A tryptophan just after a run of three arginines is the landmark of this site on a DUF5615 domain-containing protein from Kosakonia. The strand carrying them offers a binder positive charge, an aromatic surface and backbone to hydrogen-bond with. The binder is an antibody Fv.

Target sequence: MTSNKRWLSFILAEEGTFDALLCKFERAFQQPLICRDDKGRYIARAVCQDFEIQVIDKQDRLSELLCDEHYVLDVIIASDDHFNEAFEARIKALLSDHAIQWTRRRWAPHSLS

Starting binder: VH: EVQLEQSGAELMKPGASVKISCKATGYDIGFLEMEWIKQRPGHSLEWIGEINLHFGSGYYNEKVKGKVTFTADASSNTAYMQLSSLTSEDSAVYYCARGDWALLYWGQGTTLTVSS VL: DIELTQSPATLSVTPGDSVSLSCRASQSGNIILHWYQQKSHESPRLLIKYNSKLESGIPSRFSGSGSGTDFTLSINSVETEDFGVYFCQQSLQDPLTFGGGTKLDIK

A model of the two together, with the target as the first chain:
């Protein structure tokens, strides 16, 4: 049975290195981020208690997505318990508290596969 | 496919308020966010803001704060935009649109004419 | 706000001509840019997303190029159905902004 996922994405306005950014995220979310090369793009992932995050390097060596010159945060939820305004505000506050700058966010529609 | 159907043209007097609707139909992807765009003759397309259809909360361009209020009815996948204290500057075609970062689906537009 | 400046404002061509439409952003950094076509009395139609990605169902005579702050929409061998107004739009940051448009007219 295919599960539905939703994600909250942020275009980040961070200018430091990817490693420096990951340190901020590890402190903010209190979870280690595991970095992988995903088809020419580095993606660092963490599993939090009730959601996942991935931080996407601004270099996409295949140039397939909008993150070529900007770091991206995806917050991935598997249940509608976090599909609400309070959760979005919680994530924004977490980013602000740890000096992680962003310019635009959006909720992605979930997909069925 | 997703389709966005907007309410019909409106002829209004200055000082009135109007509510424009945008109903989403098509495949069930959980229509999350809907953008609103204003187009006046001789002017650029202007982003008014967006509404989350599930939460009912809106995010507004600062230039329209106090003029525009977004609401939504999640059970019918319908977004609403209310414009208040109408002036001739509000005369335009108003679009709803959605997509990921690009705007793939557009409503047919709602023409608002404000005249004395 | 990121201001987008399109040029030329109007371009008159004969079907079969090839054309290039320009969009320039007001600030440095790489802009995330999309292109739309709007025919008379119609809603805008997405042509190119993410600077250079052709949307499904759009004819291959359309292409997008550019990076940073300077972007081009190219139409190879214009057809009669291509006449209308073309807009660029950025989705890097709020507020979303559009260029003023380029009108493609038949000569």
């Amino acid at each position: 049975m295919t599960s539905n996922k939703r994600w909250l994405s942020f275009i980040l306005a961070e200018e430091g290195t990817f490693d420096a950014l990951l340190c901020k995220f590890e402190r903010a979310f209190q979870q280690p981020l595991i970095c992988r090369d995903d088809k020419g793009r580095y993606i660092a992932r963490a599993v939090c208690q009730d959601f996942e995050i991935q931080v996407i390097d601004k270099q996409d060596r295949l140039s397939e997505l909008l993150c070529d010159e900007h770091y991206v945060l995806d917050v991935i939820i598997a249940s509608d318990d976090h599909f609400n305004e309070a959760f979005e505000a919680r994530i924004k506050a977490l980013l602000s508290d740890h000096a992680i700058q962003w310019t635009r966010r959006r909720w992605a529609p979930h997909s069925l596969s | 496919e997703v389709q966005l159907e907007q309410s019909g043209a409106e002829l209004m007097k200055p000082g009135a308020s109007v509510k424009i609707s945008c109903k989403a139909t098509g495949y069930d992807i959980g229509f999350l966010e809907m953008e609103w765009i204003k187009q006046r003759p001789g002017h650029s397309l202007e982003w008014i803001g967006e509404i989350n259809l599930h939460f009912g909360s809106g995010y507004y361009n600062e230039k329209v704060k106090g003029k525009v209020t977004f609401t939504a009815d999640a059970s019918s996948n319908t977004a609403y935009m209310q414009l208040s204290s109408l002036t001739s500057e509000d005369s335009a075609v108003y679009y709803c649109a959605r997509g990921d970062w690009a705007l793939l689906y557009w409503g047919q537009g709602t023409t608002l004419t404000v005249s004395s | 706000d990121i201001e987008l400046t399109q040029s030329p404002a109007t371009l008159s061509v004969t079907p079969g001509d090839s054309v290039s439409l320009s969009c320039r952003a007001s600030q440095s950094g790489n802009i995330i840019l999309h292109w739309y076509q709007q025919k008379s009395h119609e809603s805008p139609r997405l042509l190119i997303k993410y600077n250079s990605k052709l949307e499904s169902g759009i004819p291959s005579r359309f292409s997008g190029s550019g990076s940073g702050t300077d972007f081009t929409l190219s139409i190879n061998s214009v057809e009669t159905e291509d006449f209308g107004v073309y807009f660029c739009q950025q989705s890097l940051q709020d507020p979303l902004t559009f260029g003023g448009g380029t009108k493609l007219d038949i000569k």

All structures and binding changes here are computed predictions, and none is measured. Binder residues are marked heavy or light and numbered sequentially along each chain; all others belong to the target. Each round mutates the incumbent, the best design so far.

## Round 1: Heavy 33, 54 and 57

Do heavy p.Glu33Trp, p.His54Tyr and p.Ser57Asn make the binder stick better? No, predicted binding is much worse.

In the incumbent, heavy Glu33 forms a salt bridge with Arg105 and hydrogen-bonds to the Trp107 backbone. Heavy His54 rests on Phe83, and heavy Ser57 grazes Glu85. All three replacements are larger, so crowding is plausible, but the variant has no reliable pose to inspect.

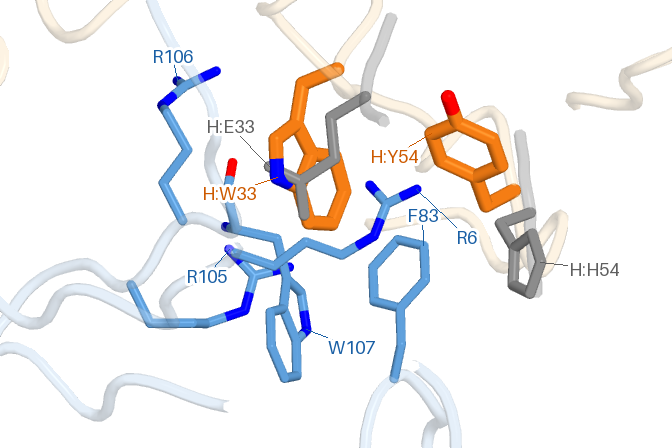
Heavy p.Glu33Trp and p.His54Tyr near Phe83, Arg105 and Trp107, with old side chains gray, new ones orange and target residues blue. The close-ups each come from a single predicted structure, whose polar contacts are dashed; the text follows the consensus of the predictions, so the two can differ.

## Round 2: Heavy 29 and 31

Are heavy p.Ile29Ser and p.Phe31Tyr likely to hurt the interaction? No, it is predicted to stay about the same.

Neither original CDR-H1 residue holds a steady contact. Heavy Ser29 now brushes Pro109, heavy Tyr31 lies against Arg106 and Ala108, and heavy Glu33 gains a salt bridge with Arg106. Heavy Tyr59, however, lets go of Glu88 and Arg105, so gains and losses may cancel.

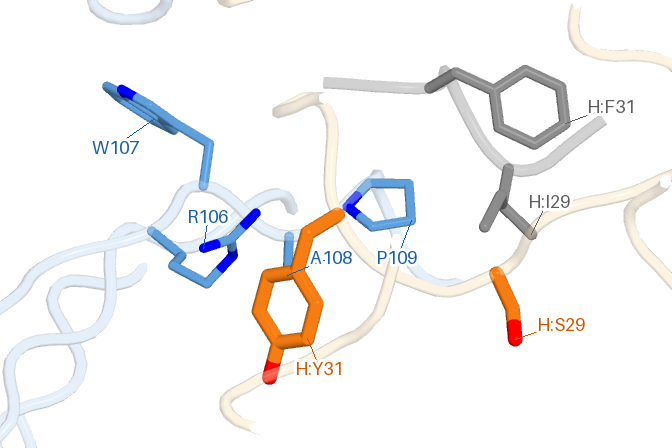
Heavy p.Ile29Ser and p.Phe31Tyr near Arg106, Ala108 and Pro109, with the old binder overlaid on the new pose.

## Round 3: Heavy 55, light 53 and 96

What follows from heavy p.Phe55Val with light p.Lys53Gly and p.Leu96Val? Predicted binding becomes far weaker.

Heavy Phe55 covers Phe83, Asn84, Glu85 and Trp107, light Leu96 leans on Arg104, and light Lys53 hardly reaches Glu64. The shorter valines probably leave gaps, although no trustworthy pose emerges to confirm it.

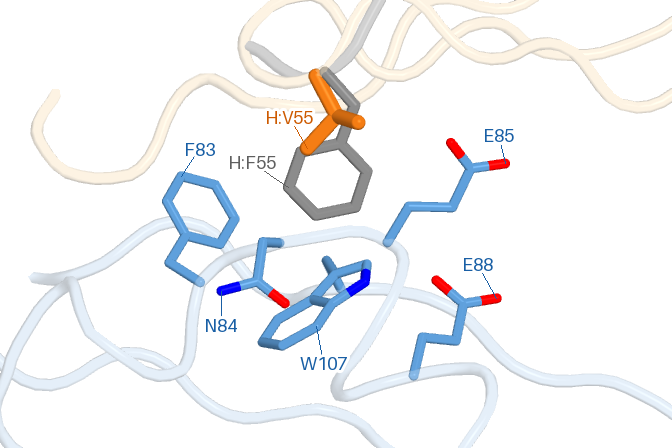
Heavy p.Phe55Val near Phe83, Asn84, Glu85 and Trp107, overlaid on the incumbent's pose.

## Round 4: Heavy 32 and 100, light 91

Do heavy p.Leu32Arg and p.Asp100Asn with light p.Ser91Tyr tighten the grip? No, predicted binding worsens.

Heavy Leu32 sits against Ala108 and Pro109, heavy Asp100 skims Arg106, and light Ser91 skims Ile11 and Arg104. The variant's placement is uncertain, but adding a positive charge and removing a negative one could be costly opposite so many arginines.

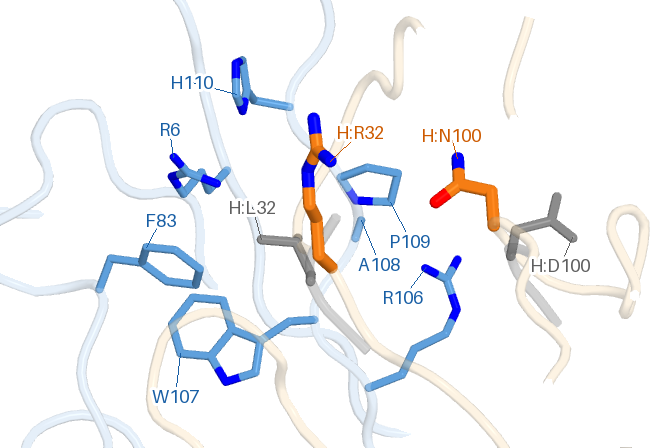
Heavy p.Leu32Arg and p.Asp100Asn near Arg6, Arg106 and Pro109, overlaid on the incumbent's pose.

## Round 5: Heavy 32 and 52

Should we expect harm from heavy p.Leu32Lys and p.Asn52Ser? Yes, the predicted loss is large.

Lysine puts a charge where heavy Leu32 meets Ala108 and Pro109, and serine shortens heavy Asn52, which only just reaches Phe83 and Trp107. No dependable pose results. Repulsion from nearby Arg6 would fit this round and the previous one, though neither isolates heavy 32.

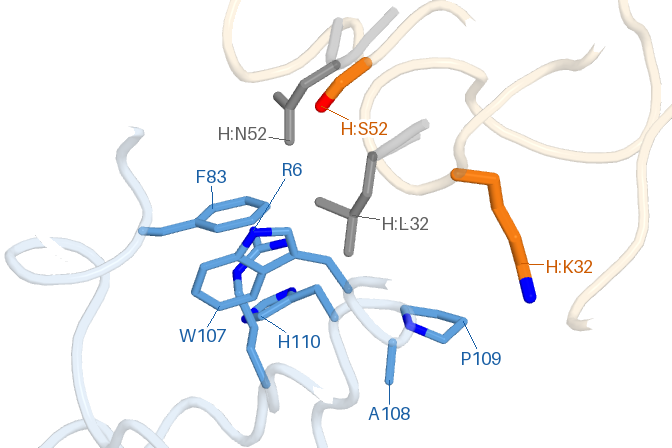
Heavy p.Leu32Lys and p.Asn52Ser near Arg6, Phe83, Trp107 and Pro109.

## Round 6: Light 91 and 93

What do light p.Ser91Ala and p.Gln93Trp do to binding? It is predicted to weaken.

These CDR-L3 residues make only glancing contact, light Ser91 with Ile11 and Arg104, and light Gln93 with Thr103 and Arg104. The variant cannot be placed with confidence, and such faint contacts do not explain the loss.

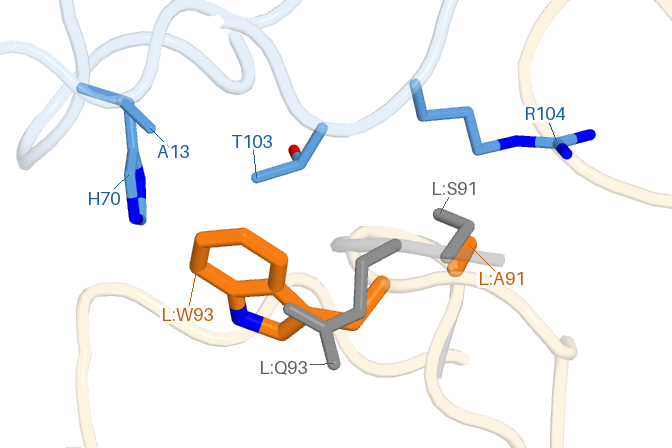
Light p.Ser91Ala and p.Gln93Trp near Thr103 and Arg104, overlaid on the incumbent's pose.

## Round 7: Heavy 33, light 30

Do heavy p.Glu33Tyr and light p.Asn30Asp improve the hold? No, predicted binding stays roughly where it was.

Heavy Tyr33 gives up the Arg105 salt bridge but keeps the packing on Arg106 and Trp107 and the bond to the Trp107 backbone. Light Asp30 trades a hydrogen bond to Glu69 for a backbone-mediated one to His70. Heavy Glu50 gains a salt bridge with Arg106, while heavy Glu35 loses its bridge with Arg104. Charge at heavy 33 thus seems dispensable in this combination.

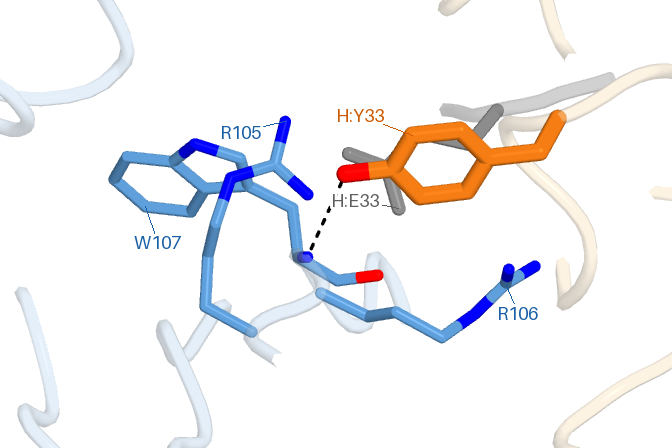
Heavy p.Glu33Tyr beside Arg105, Arg106 and Trp107.

## Round 8: Heavy 30 and 32

Are heavy p.Gly30Asp and p.Leu32Phe likely to hurt? No, they are predicted to help greatly, and this variant becomes the incumbent.

Heavy Gly30 has no steady contact, whereas the aspartate engages Arg6 through a salt bridge and a backbone hydrogen bond, despite the like charge of nearby Asp80. Heavy Phe32 packs against Pro109 and His110, rings that suit an aromatic partner. Heavy Phe31 also reaches Pro109, and heavy Asp100 pairs with Arg106. Either mutation, or both, could underlie the gain.

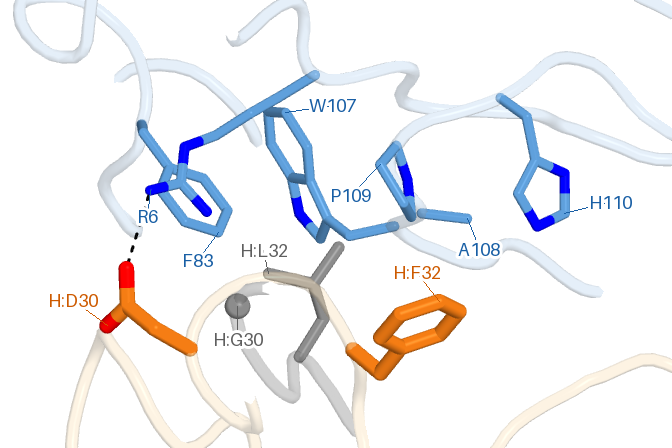
Heavy p.Gly30Asp and p.Leu32Phe near Arg6, Pro109 and His110.

## Round 9: Heavy 52, light 50

What is the consequence of heavy p.Asn52Asp and light p.Tyr50Ser? Predicted binding falls sharply.

Aspartate brings a charge to where heavy Asn52 brushes Phe83 and Trp107, and serine removes the light Tyr50 ring that lies on Leu66. With no credible pose, we can only suspect that these hydrophobic surfaces are poorly served.

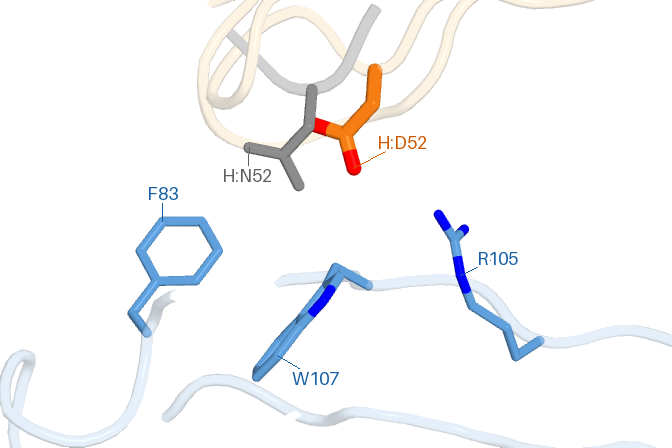
Heavy p.Asn52Asp near Phe83, Arg105 and Trp107.

## Round 10: Heavy 32, 53 and 54

Do heavy p.Phe32Leu, p.Leu53Thr and p.His54Phe make the binder stick better? No, predicted binding is far worse.

Heavy Leu32 touches Phe83, Trp107, Ala108 and Pro109 but not His110. Heavy 53 stays out of contact, and heavy 54 still rests on Phe83. Meanwhile heavy Asp30 loses its backbone bond to Arg6 and heavy Phe31 its packing there, so a shifted CDR-H1 may contribute.

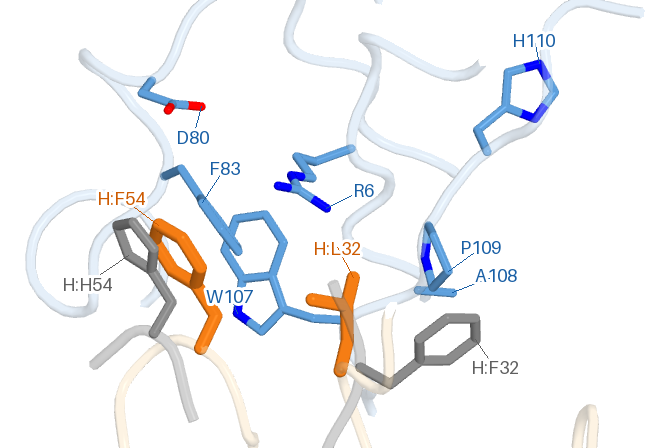
Heavy p.Phe32Leu and p.His54Phe near Arg6, Phe83, Pro109 and His110.

## Round 11: Heavy 31, light 92

Might heavy p.Phe31Tyr and light p.Leu92Arg damage the interaction? Yes, severely, according to the prediction.

Heavy Tyr31 keeps Arg6 and Pro109 but loses Asn4. Light Leu92 packs against His70 and bonds through its backbone to Thr103, whereas arginine merely leans on Thr103. Since heavy Tyr31 is tolerated in round 2, the arginine is the likelier cause, although the background differs.

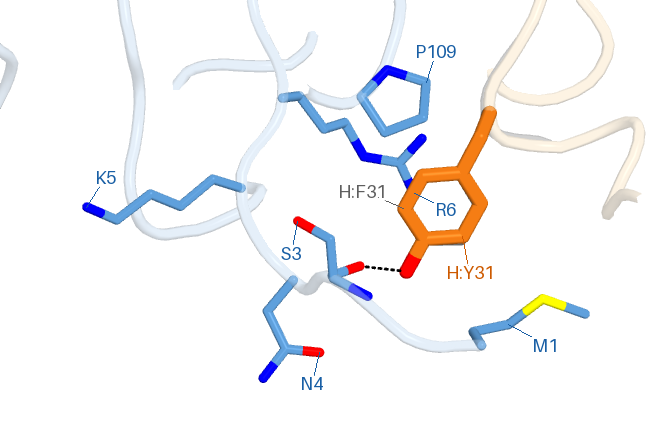
Heavy p.Phe31Tyr near Asn4, Arg6 and Pro109.

## Round 12: Heavy 100, light 49

How do heavy p.Asp100His and light p.Lys49Glu affect binding? It is predicted to become much weaker.

Histidine cannot reproduce the salt bridge between heavy Asp100 and Arg106. That is a plausible cause, but the pose is unreliable, and reversing the charge of light Lys49, a framework residue with no steady target contact, could act indirectly.

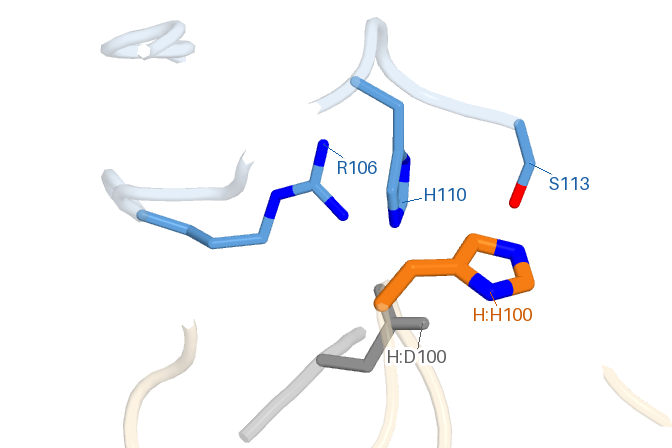
Heavy p.Asp100His near Arg106 and His110, overlaid on the incumbent's pose.

## Round 13: Heavy 101, light 91 and 92

Is binding better with heavy p.Trp101His and light p.Ser91Trp and p.Leu92Asn? No, it is predicted to be far worse.

Heavy Trp101 spreads across Ile11, Arg104, Arg105, Arg106 and Leu112, a surface histidine is probably too small to cover. Light 91 gains bulk beside Ile11 and Arg104, and light 92 loses the leucine that meets His70. No convincing pose helps apportion the loss.

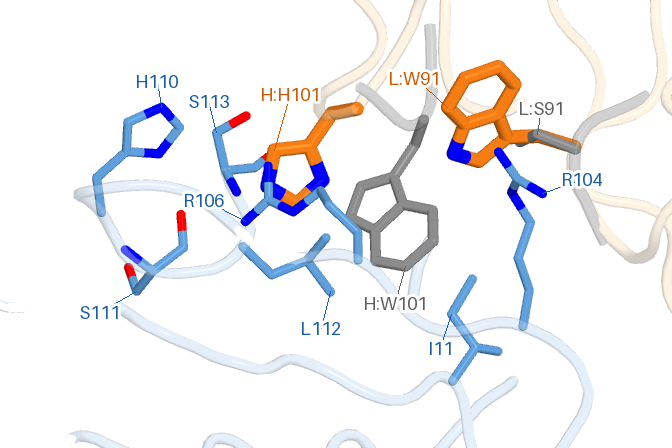
Heavy p.Trp101His and light p.Ser91Trp near Ile11, Arg104 and Arg106, overlaid on the incumbent's pose.

## Round 14: Heavy 29, 50 and 52

Are heavy p.Ile29Ser, p.Glu50Leu and p.Asn52Ile likely to hurt? No, they are predicted to help, giving a new incumbent.

Heavy Leu50 forfeits the salt bridges with Arg104 and Arg105, and heavy Ser29 makes no steady contact. Heavy Ile52, though, packs against Trp107, which asparagine only grazes. Heavy Phe32 gains Arg6 and Phe83, while heavy Asp30 leaves Arg6 for Pro109. Better coverage of the aromatic patch may outweigh the lost charge pairs.

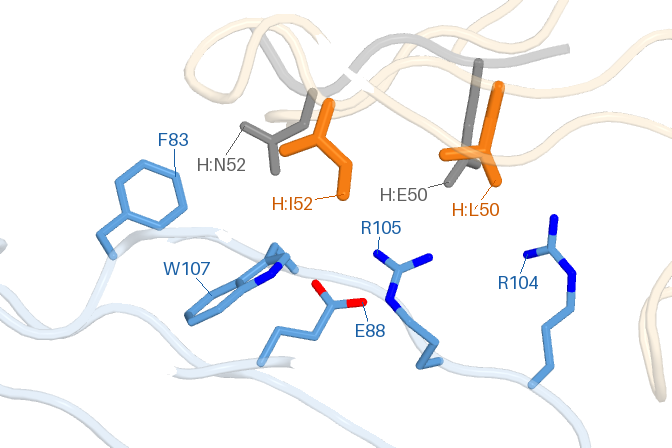
Heavy p.Glu50Leu and p.Asn52Ile near Arg104, Arg105 and Trp107.

## Round 15: Heavy 52 and 99

What comes of heavy p.Ile52Asn and p.Gly99Leu? Predicted binding drops steeply.

Back as asparagine, heavy 52 only skims Phe83 and Trp107. Heavy Gly99 bonds through its backbone to Arg106, but leucine loses that bond, perhaps for lack of room, and just brushes Arg104. Heavy Tyr59 also releases Lys92 and Arg105. A regained salt bridge from heavy Asp100 to Arg106 apparently cannot compensate.

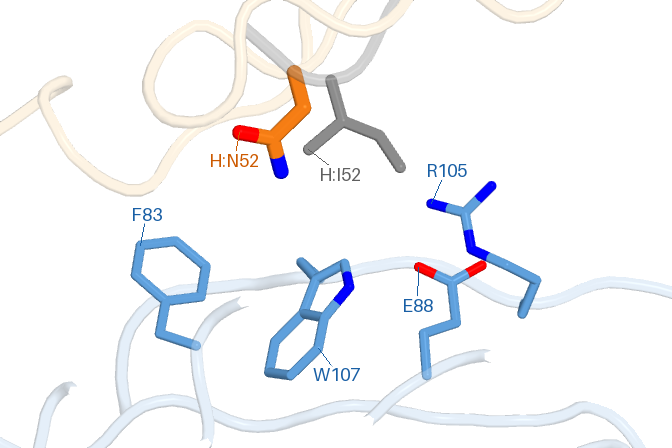
Heavy p.Ile52Asn near Phe83 and Trp107.

## Round 16: Heavy 30 and 32

Do heavy p.Asp30Gly and p.Phe32Asn strengthen the hold? Yes, predicted binding improves, and the variant replaces the incumbent.

Heavy Asp30, by now just resting on Pro109, gives way to a glycine that bonds backbone to backbone with Leu112. Heavy Asn32 keeps the phenylalanine's contact with Phe83 and Trp107, and replaces its other packing with hydrogen bonds to Arg6 and the backbone of Ala108 and Pro109. An amide can both donate and accept, which may suit this partly polar spot. Heavy Arg98 also gains bonds to Ser111 and the His110 backbone.

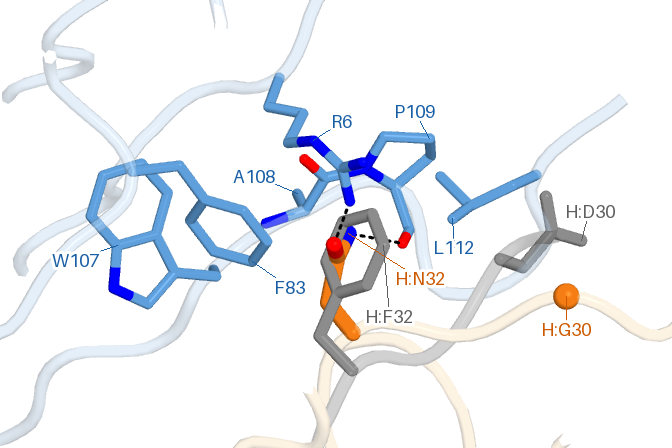
Heavy p.Asp30Gly and p.Phe32Asn near Arg6, Ala108, Pro109 and Leu112.

## What the target wants

The round 16 design is the best overall, with a confidently modelled interface and predicted binding far better than at the start. Its net mutations are heavy p.Ile29Ser, p.Leu32Asn, p.Glu50Leu and p.Asn52Ile.

Final binder: VH: EVQLEQSGAELMKPGASVKISCKATGYDSGFNEMEWIKQRPGHSLEWIGLIILHFGSGYYNEKVKGKVTFTADASSNTAYMQLSSLTSEDSAVYYCARGDWALLYWGQGTTLTVSS VL: DIELTQSPATLSVTPGDSVSLSCRASQSGNIILHWYQQKSHESPRLLIKYNSKLESGIPSRFSGSGSGTDFTLSINSVETEDFGVYFCQQSLQDPLTFGGGTKLDIK

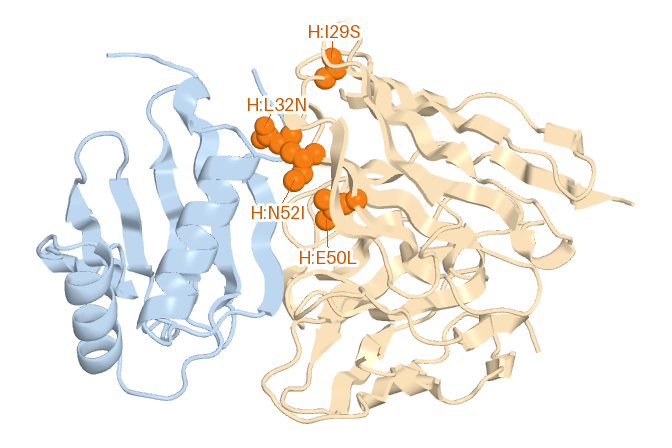
The final complex, with the target pale blue, the binder pale orange and side chains that differ from the start as orange spheres.

Because every round combines mutations, single-position preferences are inferences. The predictions favor hydrophobic cover for Phe83 and Trp107 from heavy Ile52 and Phe55, a broad ring at heavy 101 across Ile11 and the arginine run, and leucines at light 92 and 96 against His70 and Arg104. They favor asparagine at heavy 32, or phenylalanine before it, and glycines at heavy 30 and 99, whose backbones bond to the target.

Acidic residues answer the arginines: heavy Glu35 and light Asp94 for Arg104, heavy Glu33 for Arg105, and heavy Asp100 for Arg106. Not every pair appears necessary, since heavy 33 tolerates tyrosine and heavy 50 ends as leucine.

The predictions argue against combinations that put positive charge at heavy 32 or light 92, remove the acid at heavy 100, shrink heavy Phe55 or Trp101, or add bulk at heavy 99 or light 91.